# An antibody Fv against a Bacteroidia acyl-CoA thioesterase

The starting design was an antibody Fv modelled with its CDR-H3 running alongside a β-strand of the target, an acyl-CoA thioesterase from Bacteroidia. All structures and binding outcomes here came from computation, and none was measured.

Target: MMKFNHSLPVQIRFNDTDPAQHVNNSVYQEYLDLGRLAYFRKVMGRTMVFNDLSLVIASIKIDFFKPVLLSDRIRVETRITTLGNKSLEMVQQVVRAGEEEPCAVGTTVLVCFDYRHQRSEVIPERWREKINRFEGAV

Starting design: VH: QVQLVQSGAEVKKPGSSVKVSCKASGGLDSDVAVGWVRQAPGQGLEWMGVIFLIVNFADYPQRFQGRVTITADESTATAYMELRSLRSDDTAVYYCAREKVYITSDDYEYYWGQGTLVTVSS VL: DIQMTQSPSSLSASVGDRVTITCRASDMYGYFLNWYQHKPGEAPKLLIYSAIFLYTGVPSRFSGSGSGTDFTLTINNLQPEDFATYYCQQDIWQPPSFGGGTKVEIK

Folding the sequences together gives this model.
């Protein structure tokens, strides 16, 4: 069982679901986006949202283990698992309130990217330090 | 369906380089990643690196840093792996593999090239 | 780097047998472990992704289980085409890494 130090409750909306009240698989990425944004705001402050340097999604893989229903209460848990030179890997899971086993698990490769010069950049040392403090040295 | 067709077998001398190509029949757009794996005779599979096309970012294991360069050309739908300063222990079958950068467990697509034998001998 | 230890390194089995292959990661947790089948002269074939999901076209006699650091590939009712080398691979920590392989041979 992976340990997560960050959690965000997420509200399921009616339009997230199909007629059987199952959350559409396409919507899970939106939940993960919310969790990822909240994670970076908590761990690095608002620098990710208000700075010109961006972490760009290079890939994302989502595995669906159990359906999520409109009536469920869910949270998104987020952790960085690898902190590379210009990239990082993040694992997130969607979990029902009161449960530990995930409904869905996502992995994301994020690349530190300079949109002005259209190239990857080394992850700033201050970000690296804050991530390591929060996750216990990745 | 996507098919990955790799360049033909090569015989190389130690100290030279090799560049293996991997052409995707369905195109090679920005929503894919192309990875490279090799297998030396009698050995297991070994990861060599990956390129993420959306950001044109290649990443390599430490043991290949400085010796390998992975690139892609979207206009020709072709990825390349170049391995420099060849040694006899680089003799192996080299495979490319292509994966979408957004993947779900109910829509998983993963394709392999047929392999390219590279023989390094004096 | 995360080391993946497979066991056994080889095994002998008969058609119809149930075989179990294990994979242990040196320092990882998660569900993101893949299983590949590899035969000489062919590209590797993905069997199981994310520990438990069967890849498209893979027979249901293959199954994966486990979490954390300990994972298992099970082949029920072994068929002649299943004699091959099997590799686990983790892809949650960079770089991705493969186990040493388990060769399944005919008894």
């Amino acid at each position: 069982m992976m340990k997560f130090n960050h959690s965000l409750p997420v509200q399921i909306r009616f339009n997230d679901t199909d007629p059987a009240q199952h959350v559409n698989n396409s919507v899970y990425q939106e939940y993960l986006d919310l969790g990822r944004l909240a994670y970076f705001r908590k761990v690095m402050g608002r620098t990710m949202v208000f700075n010109d340097l961006s972490l760009v999604i290079a890939s994302i893989k989502i595995d669906f283990f159990k359906p999520v229903l409109l009536s469920d209460r869910i949270r998104v848990e987020t952790r960085i698992t690898t902190l590379g030179n210009k990239s990082l890997e993040m694992v997130q899971q969607v979990v029902r309130a009161g449960e530990e086993e995930p409904c869905a698990v996502g992995t994301t490769v994020l690349v530190c990217f300079d949109y002005r010069h259209q190239r990857s950049e080394v992850i700033p040392e201050r970000w690296r330090e804050k991530i390591n403090r929060f996750e216990g040295a990745v | 369906q996507v098919q990955l067709v790799q360049s033909g077998a090569e015989v190389k001398k130690p100290g030279s380089s090799v560049k293996v190509s991997c052409k995707a029949s369905g195109g090679l757009d920005s929503d894919v990643a192309v990875g490279w794996v090799r297998q030396a005779p009698g050995q297991g599979l070994e990861w060599m690196g990956v390129i993420f096309l959306i950001v044109n970012f290649a990443d390599y294991p430490q043991r290949f840093q400085g010796r390998v360069t992975i690139t892609a050309d979207e206009s020709t739908a072709t990825a390349y792996m170049e391995l420099r300063s060849l040694r006899s222990d680089d003799t192996a079958v080299y495979y490319c593999a292509r994966e979408k950068v957004y993947i779900t467990s109910d829509d998983y697509e993963y394709y392999w090239g047929q392999g390219t034998l590279v023989t390094v001998s004096s | 780097d995360i080391q993946m230890t497979q066991s056994p390194s080889s095994l002998s089995a008969s058609v119809g047998d149930r075989v179990t292959i294990t994979c242990r990661a040196s320092d990882m947790y998660g569900y993101f472990l893949n299983w590949y089948q590899h035969k000489p002269g062919e590209a590797p074939k993905l069997l199981i992704y994310s520990a438990i999901f069967l890849y498209t076209g893979v027979p249901s006699r293959f199954s994966g289980s486990g979490s954390g650091t300990d994972f298992t590939l099970t082949i029920n009712n072994l068929q002649p085409e299943d004699f091959a080398t099997y590799y686990c691979q983790q892809d949650i920590w960079q770089p991705p890494s493969f186990g040493g392989g388990t060769k399944v041979e005919i008894k």

Numbering is sequential along each chain. Binder residues are marked VH or VL, and unmarked residues belong to the target.

VH V101, VH I103 and VH S105 paired with the backbone at I60 and I62. CDR-H2 covered a largely hydrophobic patch around A58, V109 and V111, while the light chain reached across K61, D63, F65 and E89. Each mutant was built on and compared with the baseline, the best design up to that point.

## CDR-H3 and the CDR-H2 patch

VH D106I replaced a CDR-H3 aspartate that hydrogen-bonded to N25. Predicted binding was essentially unchanged, and the baseline stayed. The isoleucine only grazed N25 and F64, and VH Y108 lost contact with K61. The hydrogen bond was apparently dispensable.

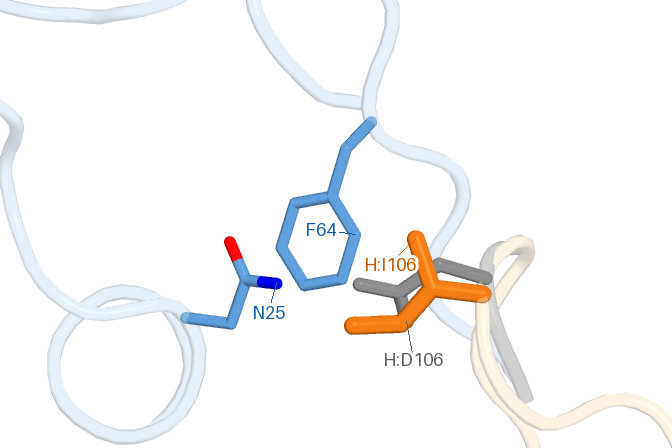
VH D106I beside N25 and F64, with the old side chain gray, the new one orange and target residues blue. Each close-up shows one of several predicted models, with close polar atoms joined by dashes; the discussion ignores those that don't recur across predictions.

VH F52T + VH T104N + VL Y29W changed residues that had rested on A58, S59 and V109, on F64, and on M2, respectively. This mutant came out far behind in the prediction. It could not be placed confidently on the target. Threonine may have left the hydrophobic patch poorly covered, but any of the mutations could have been responsible.

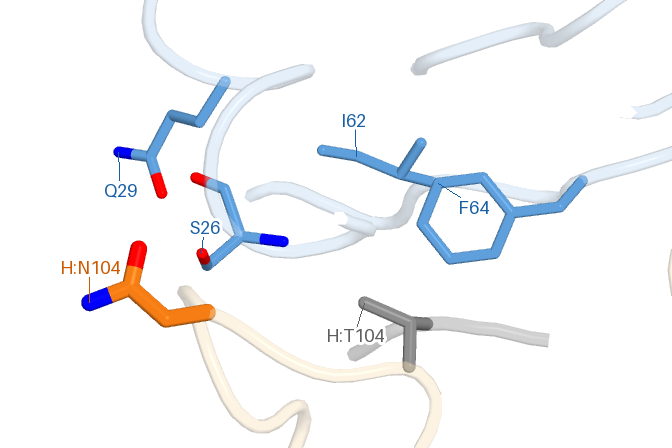
VH T104N, overlaid on the earlier pose, with S26, Q29, I62 and F64.

VH S105I altered a serine that paired with the I62 backbone, lay against D63 and hydrogen-bonded to the F64 backbone. Predicted binding was reduced, and no reliable pose emerged. Isoleucine lacks a hydroxyl, and its branched side chain probably fitted poorly so close to the target's main chain.

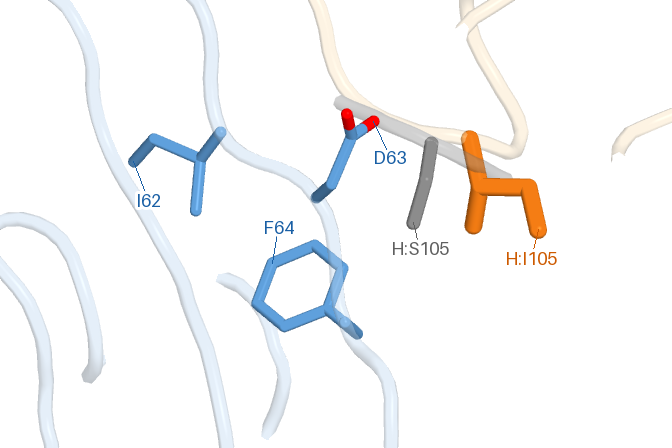
VH S105I with I62, D63 and F64.

VH F52M changed only the ring covering A58, S59 and V109. Predicted binding fell sharply, and the docking was uncertain. Methionine is also hydrophobic, so this patch seemed to need the broad, rigid face of phenylalanine.

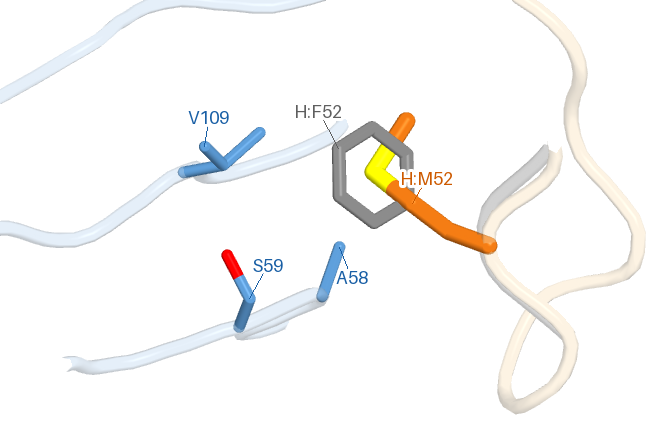
VH F52M, overlaid on the earlier pose, with A58, S59 and V109.

## Across the sheet to the CDR-H3 tip

VL F32Y added a hydroxyl to the CDR-L1 ring lying over K61, D63, V105 and T107. The mutant finished about level in the prediction and was not kept. Tyrosine retained that packing and hydrogen-bonded to D63 and the backbones of K61 and V105. VH E99 gained a salt bridge to K61, while VH Y108 left it. The new bonds may only have repaid the cost of taking polar groups out of water.

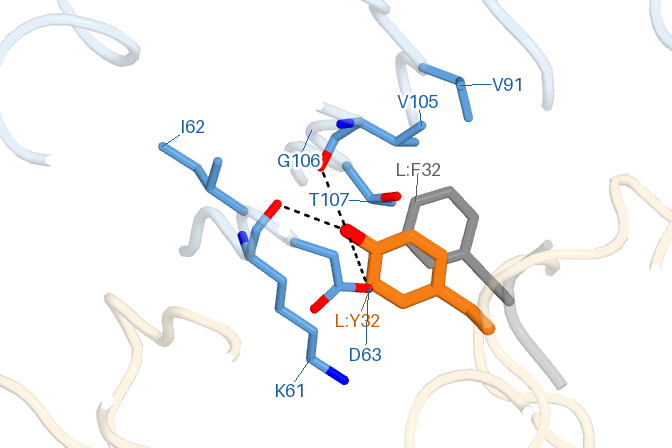
VL F32Y among K61, D63, V105 and T107.

In VH F57W + VL I52F + VL I92L, the original VH residue touched K86, S87, V111 and S120, VL I52 touched F65, and VL I92 touched V91. The prediction put this combination far behind, with no dependable binding geometry. The larger rings may have crowded the interface, though neither was tested alone.

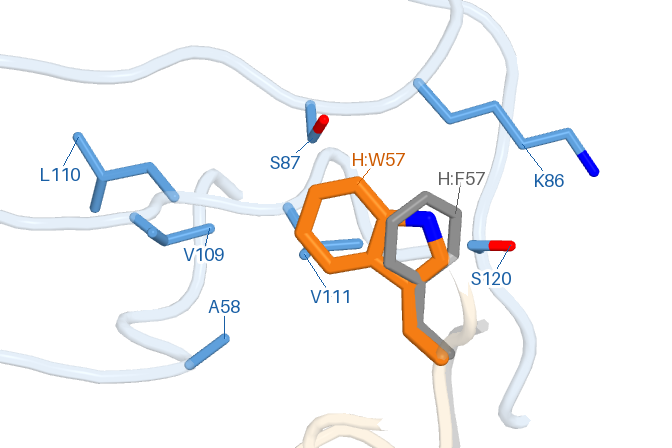
VH F57W, overlaid on the earlier pose, near K86, S87, V111 and S120.

VL Q94E put an acid in place of a CDR-L3 glutamine that packed against E89 and hydrogen-bonded to it. Predicted binding was greatly reduced, and the pose was unresolved. Glutamate has much the same shape but cannot donate a side-chain hydrogen bond when charged, and it probably repelled E89.

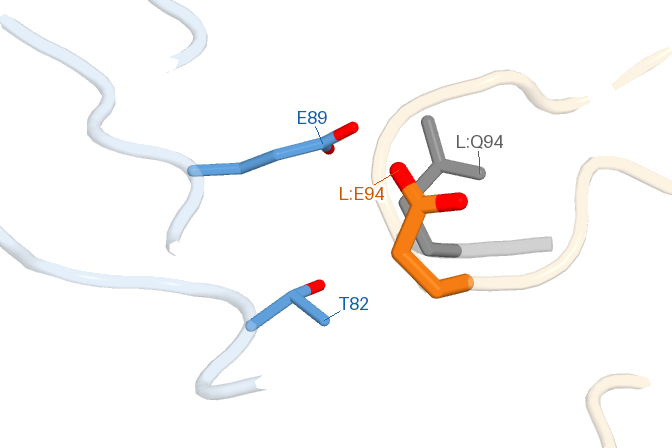
VL Q94E, overlaid on the earlier pose, with T82 and E89.

VH D106N swapped the aspartate bonded to N25 for its amide. It came out far behind in the prediction, without a trustworthy pose. Since isoleucine had been tolerated, losing the charge was not a sufficient explanation, and the contacts offered no other.

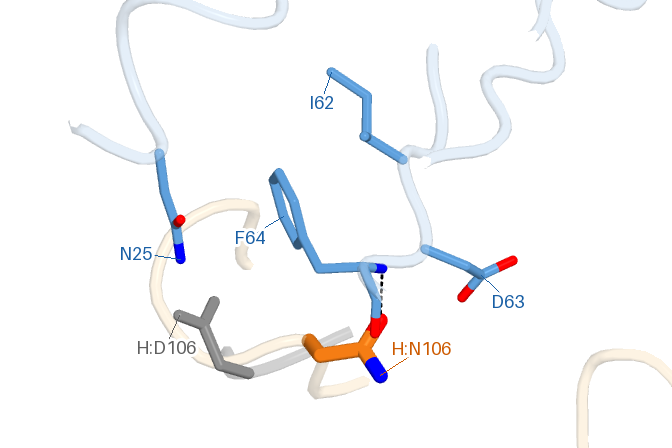
VH D106N with N25, I62, D63 and F64.

## CDR-L2 and CDR-L3

VL S50G removed a CDR-L2 side chain that hydrogen-bonded to D63. Predicted binding improved, making this the new baseline. Glycine scarcely met D63, but K61 gained a salt bridge from VH E99 and a backbone hydrogen bond involving VL D91. The contacts of VH Y108 with K61 and VL F32 with V105 disappeared. Extra room may have let the loops settle around K61, although the same salt bridge had brought no net gain with VL F32Y.

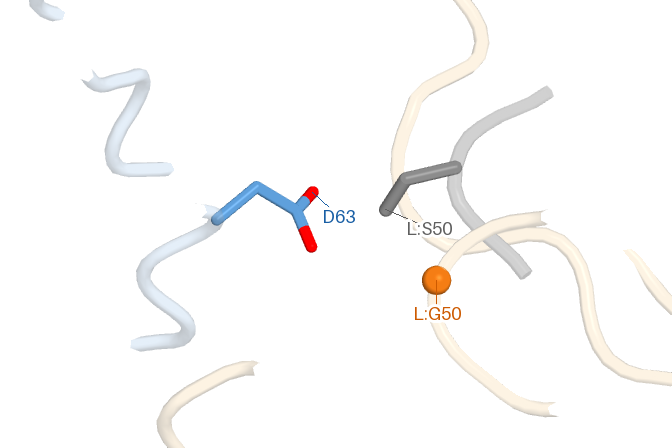
VL S50G beside D63.

Next came VH I103S + VL W93K + VL Q94T. VH I103 had paired with I60 and I62 and leaned on K61, VL W93 had covered T81, E89 and V91, and VL Q94 had packed on E89 with a backbone hydrogen bond. The mutant came out far ahead in the prediction, and all three mutations were carried forward.

Serine preserved the strand pairing, lysine lay against T82, and threonine added a side-chain hydrogen bond to E89. VH T104 gained contact with I62, and VL F32 with V105 and G106. The VL D91 backbone bond was lost, as was packing of VH V101 on A58 and VL I92 on T107. A hydroxyl and a nearby positive charge plausibly suited the acidic E89, but the individual contributions were not separated.

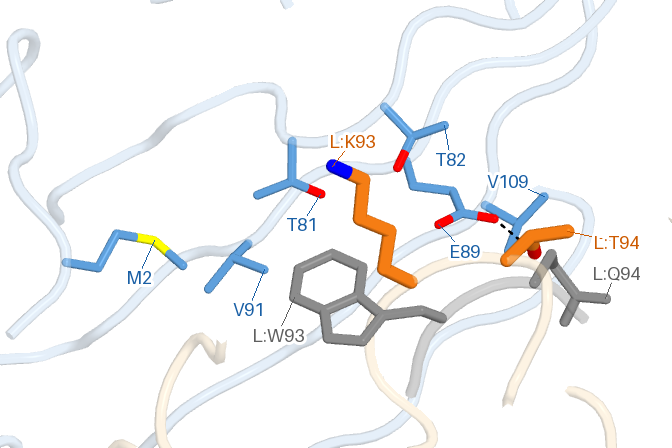
VL W93K + VL Q94T with T81, T82, E89 and V91.

## Along the paired strand

VH I54L + VH Y102M + VL F53V changed the residues resting on A58, on I60, and on D63 and F65, respectively. Predicted binding dropped steeply. Methionine still reached I60, but leucine only brushed I57 and valine had no lasting contact. Uncovering A58 and F65 was a likely cost, though no single mutation could be blamed.

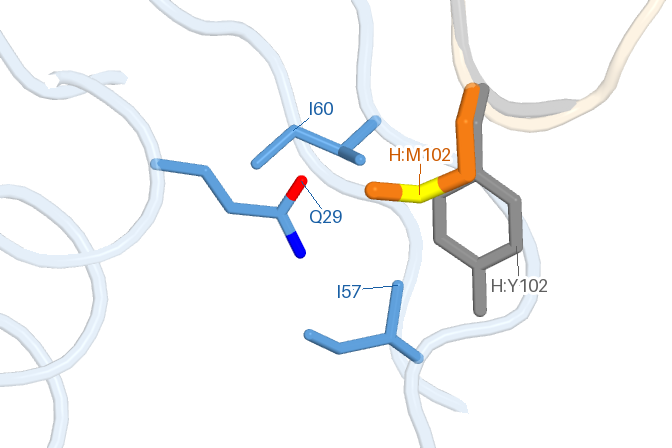
VH Y102M with Q29, I57 and I60.

VH Y102Q + VH S103R + VL I92L replaced the tyrosine on I60, the serine paired with I60 and I62, and the isoleucine on V91. This set came out ahead in the prediction and became the baseline. Glutamine kept the I60 contact, leucine lightly touched E89, V91 and T107, and VH T104 left I62. Arginine maintained the pairing, lay along K61 and formed a salt bridge with D63. That bridge may have outweighed the like charge of K61, but its effect was not isolated.

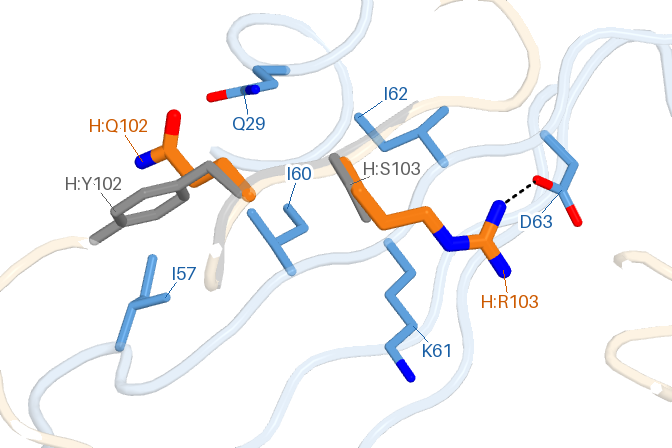
VH S103R + VH Y102Q with I60, K61, I62 and D63.

VH R103S + VH Y108F + VL G30E changed the arginine bridging to D63 and two residues with no steady target contact. Predicted binding was much reduced. Serine kept only the backbone pairing, phenylalanine stayed clear of the target, and glutamate grazed M1. Contacts of VL Y29 with F4, VL Y31 with E101 and VL F32 with K61 also vanished. Serine had served in an earlier baseline, so a disturbed CDR-L1 may have mattered alongside the lost salt bridge.

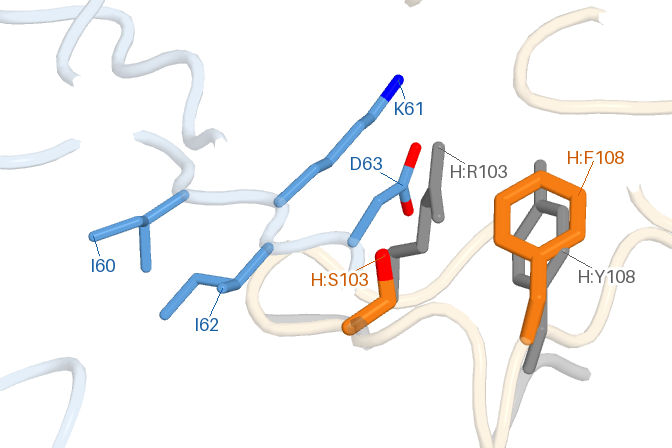
VH R103S + VH Y108F with I60, K61, I62 and D63.

## The aromatic contacts and K61

VH F52M + VL Y29M + VL Y31I removed three aromatic rings. VH F52 had covered A58, S59 and V109. VL Y29 had packed on M2, F4, V91 and V105 and bonded to Q93, while VL Y31 had packed on F65, P102 and V105 and bonded to E101. The mutant fell far behind in the prediction and had no convincing pose. VH F52M alone had done likewise, so the tyrosines' importance remained open.

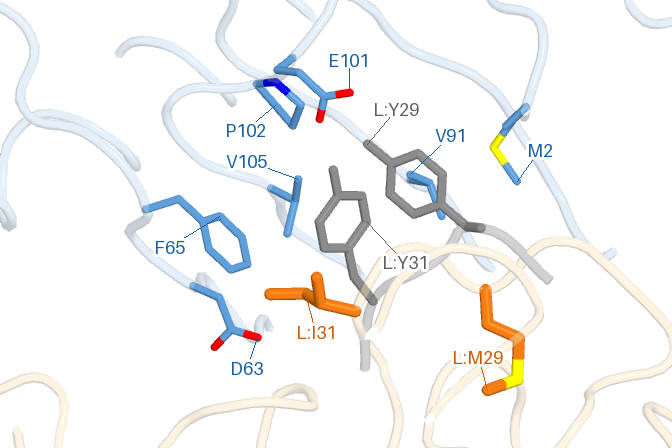
VL Y31I + VL Y29M, overlaid on the earlier pose, with M2, F65, V91, E101, P102 and V105.

VL D91T replaced an aspartate that packed against K61 and formed a salt bridge with it. Predicted binding barely moved, and the baseline was retained. Threonine made no stable contact, VL F32 left K61, and VL L92 reached M2. VH E99 may have been enough of a partner for the lysine.

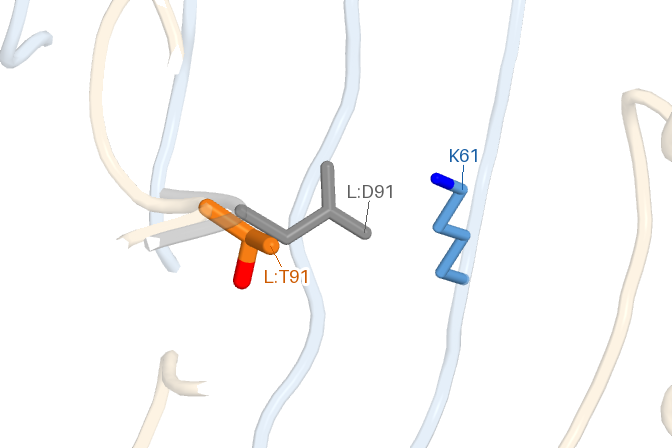
VL D91T beside K61.

## What the target wants

The best design carried VH Y102Q + VH I103R + VL S50G + VL I92L + VL W93K + VL Q94T relative to the start. It came out far ahead of the start in the prediction, with a confidently modelled interface.

Final design: VH: QVQLVQSGAEVKKPGSSVKVSCKASGGLDSDVAVGWVRQAPGQGLEWMGVIFLIVNFADYPQRFQGRVTITADESTATAYMELRSLRSDDTAVYYCAREKVQRTSDDYEYYWGQGTLVTVSS VL: DIQMTQSPSSLSASVGDRVTITCRASDMYGYFLNWYQHKPGEAPKLLIYGAIFLYTGVPSRFSGSGSGTDFTLTINNLQPEDFATYYCQQDLKTPPSFGGGTKVEIK

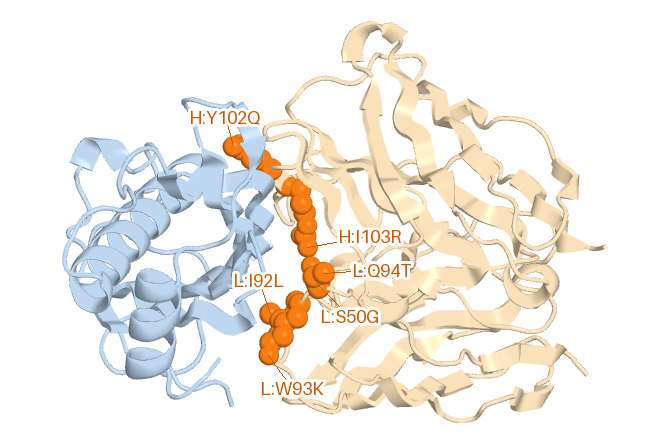
The final complex, with the target pale blue, the binder pale orange and side chains that differ from the start as orange spheres.

The predictions favored CDR-H3 backbone pairing with I60 and I62, a small polar serine at VH 105, and phenylalanine at VH 52 over A58, S59 and V109. Glycine was preferred to serine at VL 50, and VL 32 accepted either phenylalanine or tyrosine. The best design also kept hydrophobic CDR-H2 residues and light-chain aromatics around F65 and V105, though most were not tested singly.

As parts of combinations, the predictions favored arginine at VH 103 facing D63, and lysine at VL 93 with threonine at VL 94 near E89. They argued against an acid at VL 94, isoleucine at VH 105, methionine at VH 52 and asparagine at VH 106. Extra hydrogen bonds alone did not guarantee better predicted binding.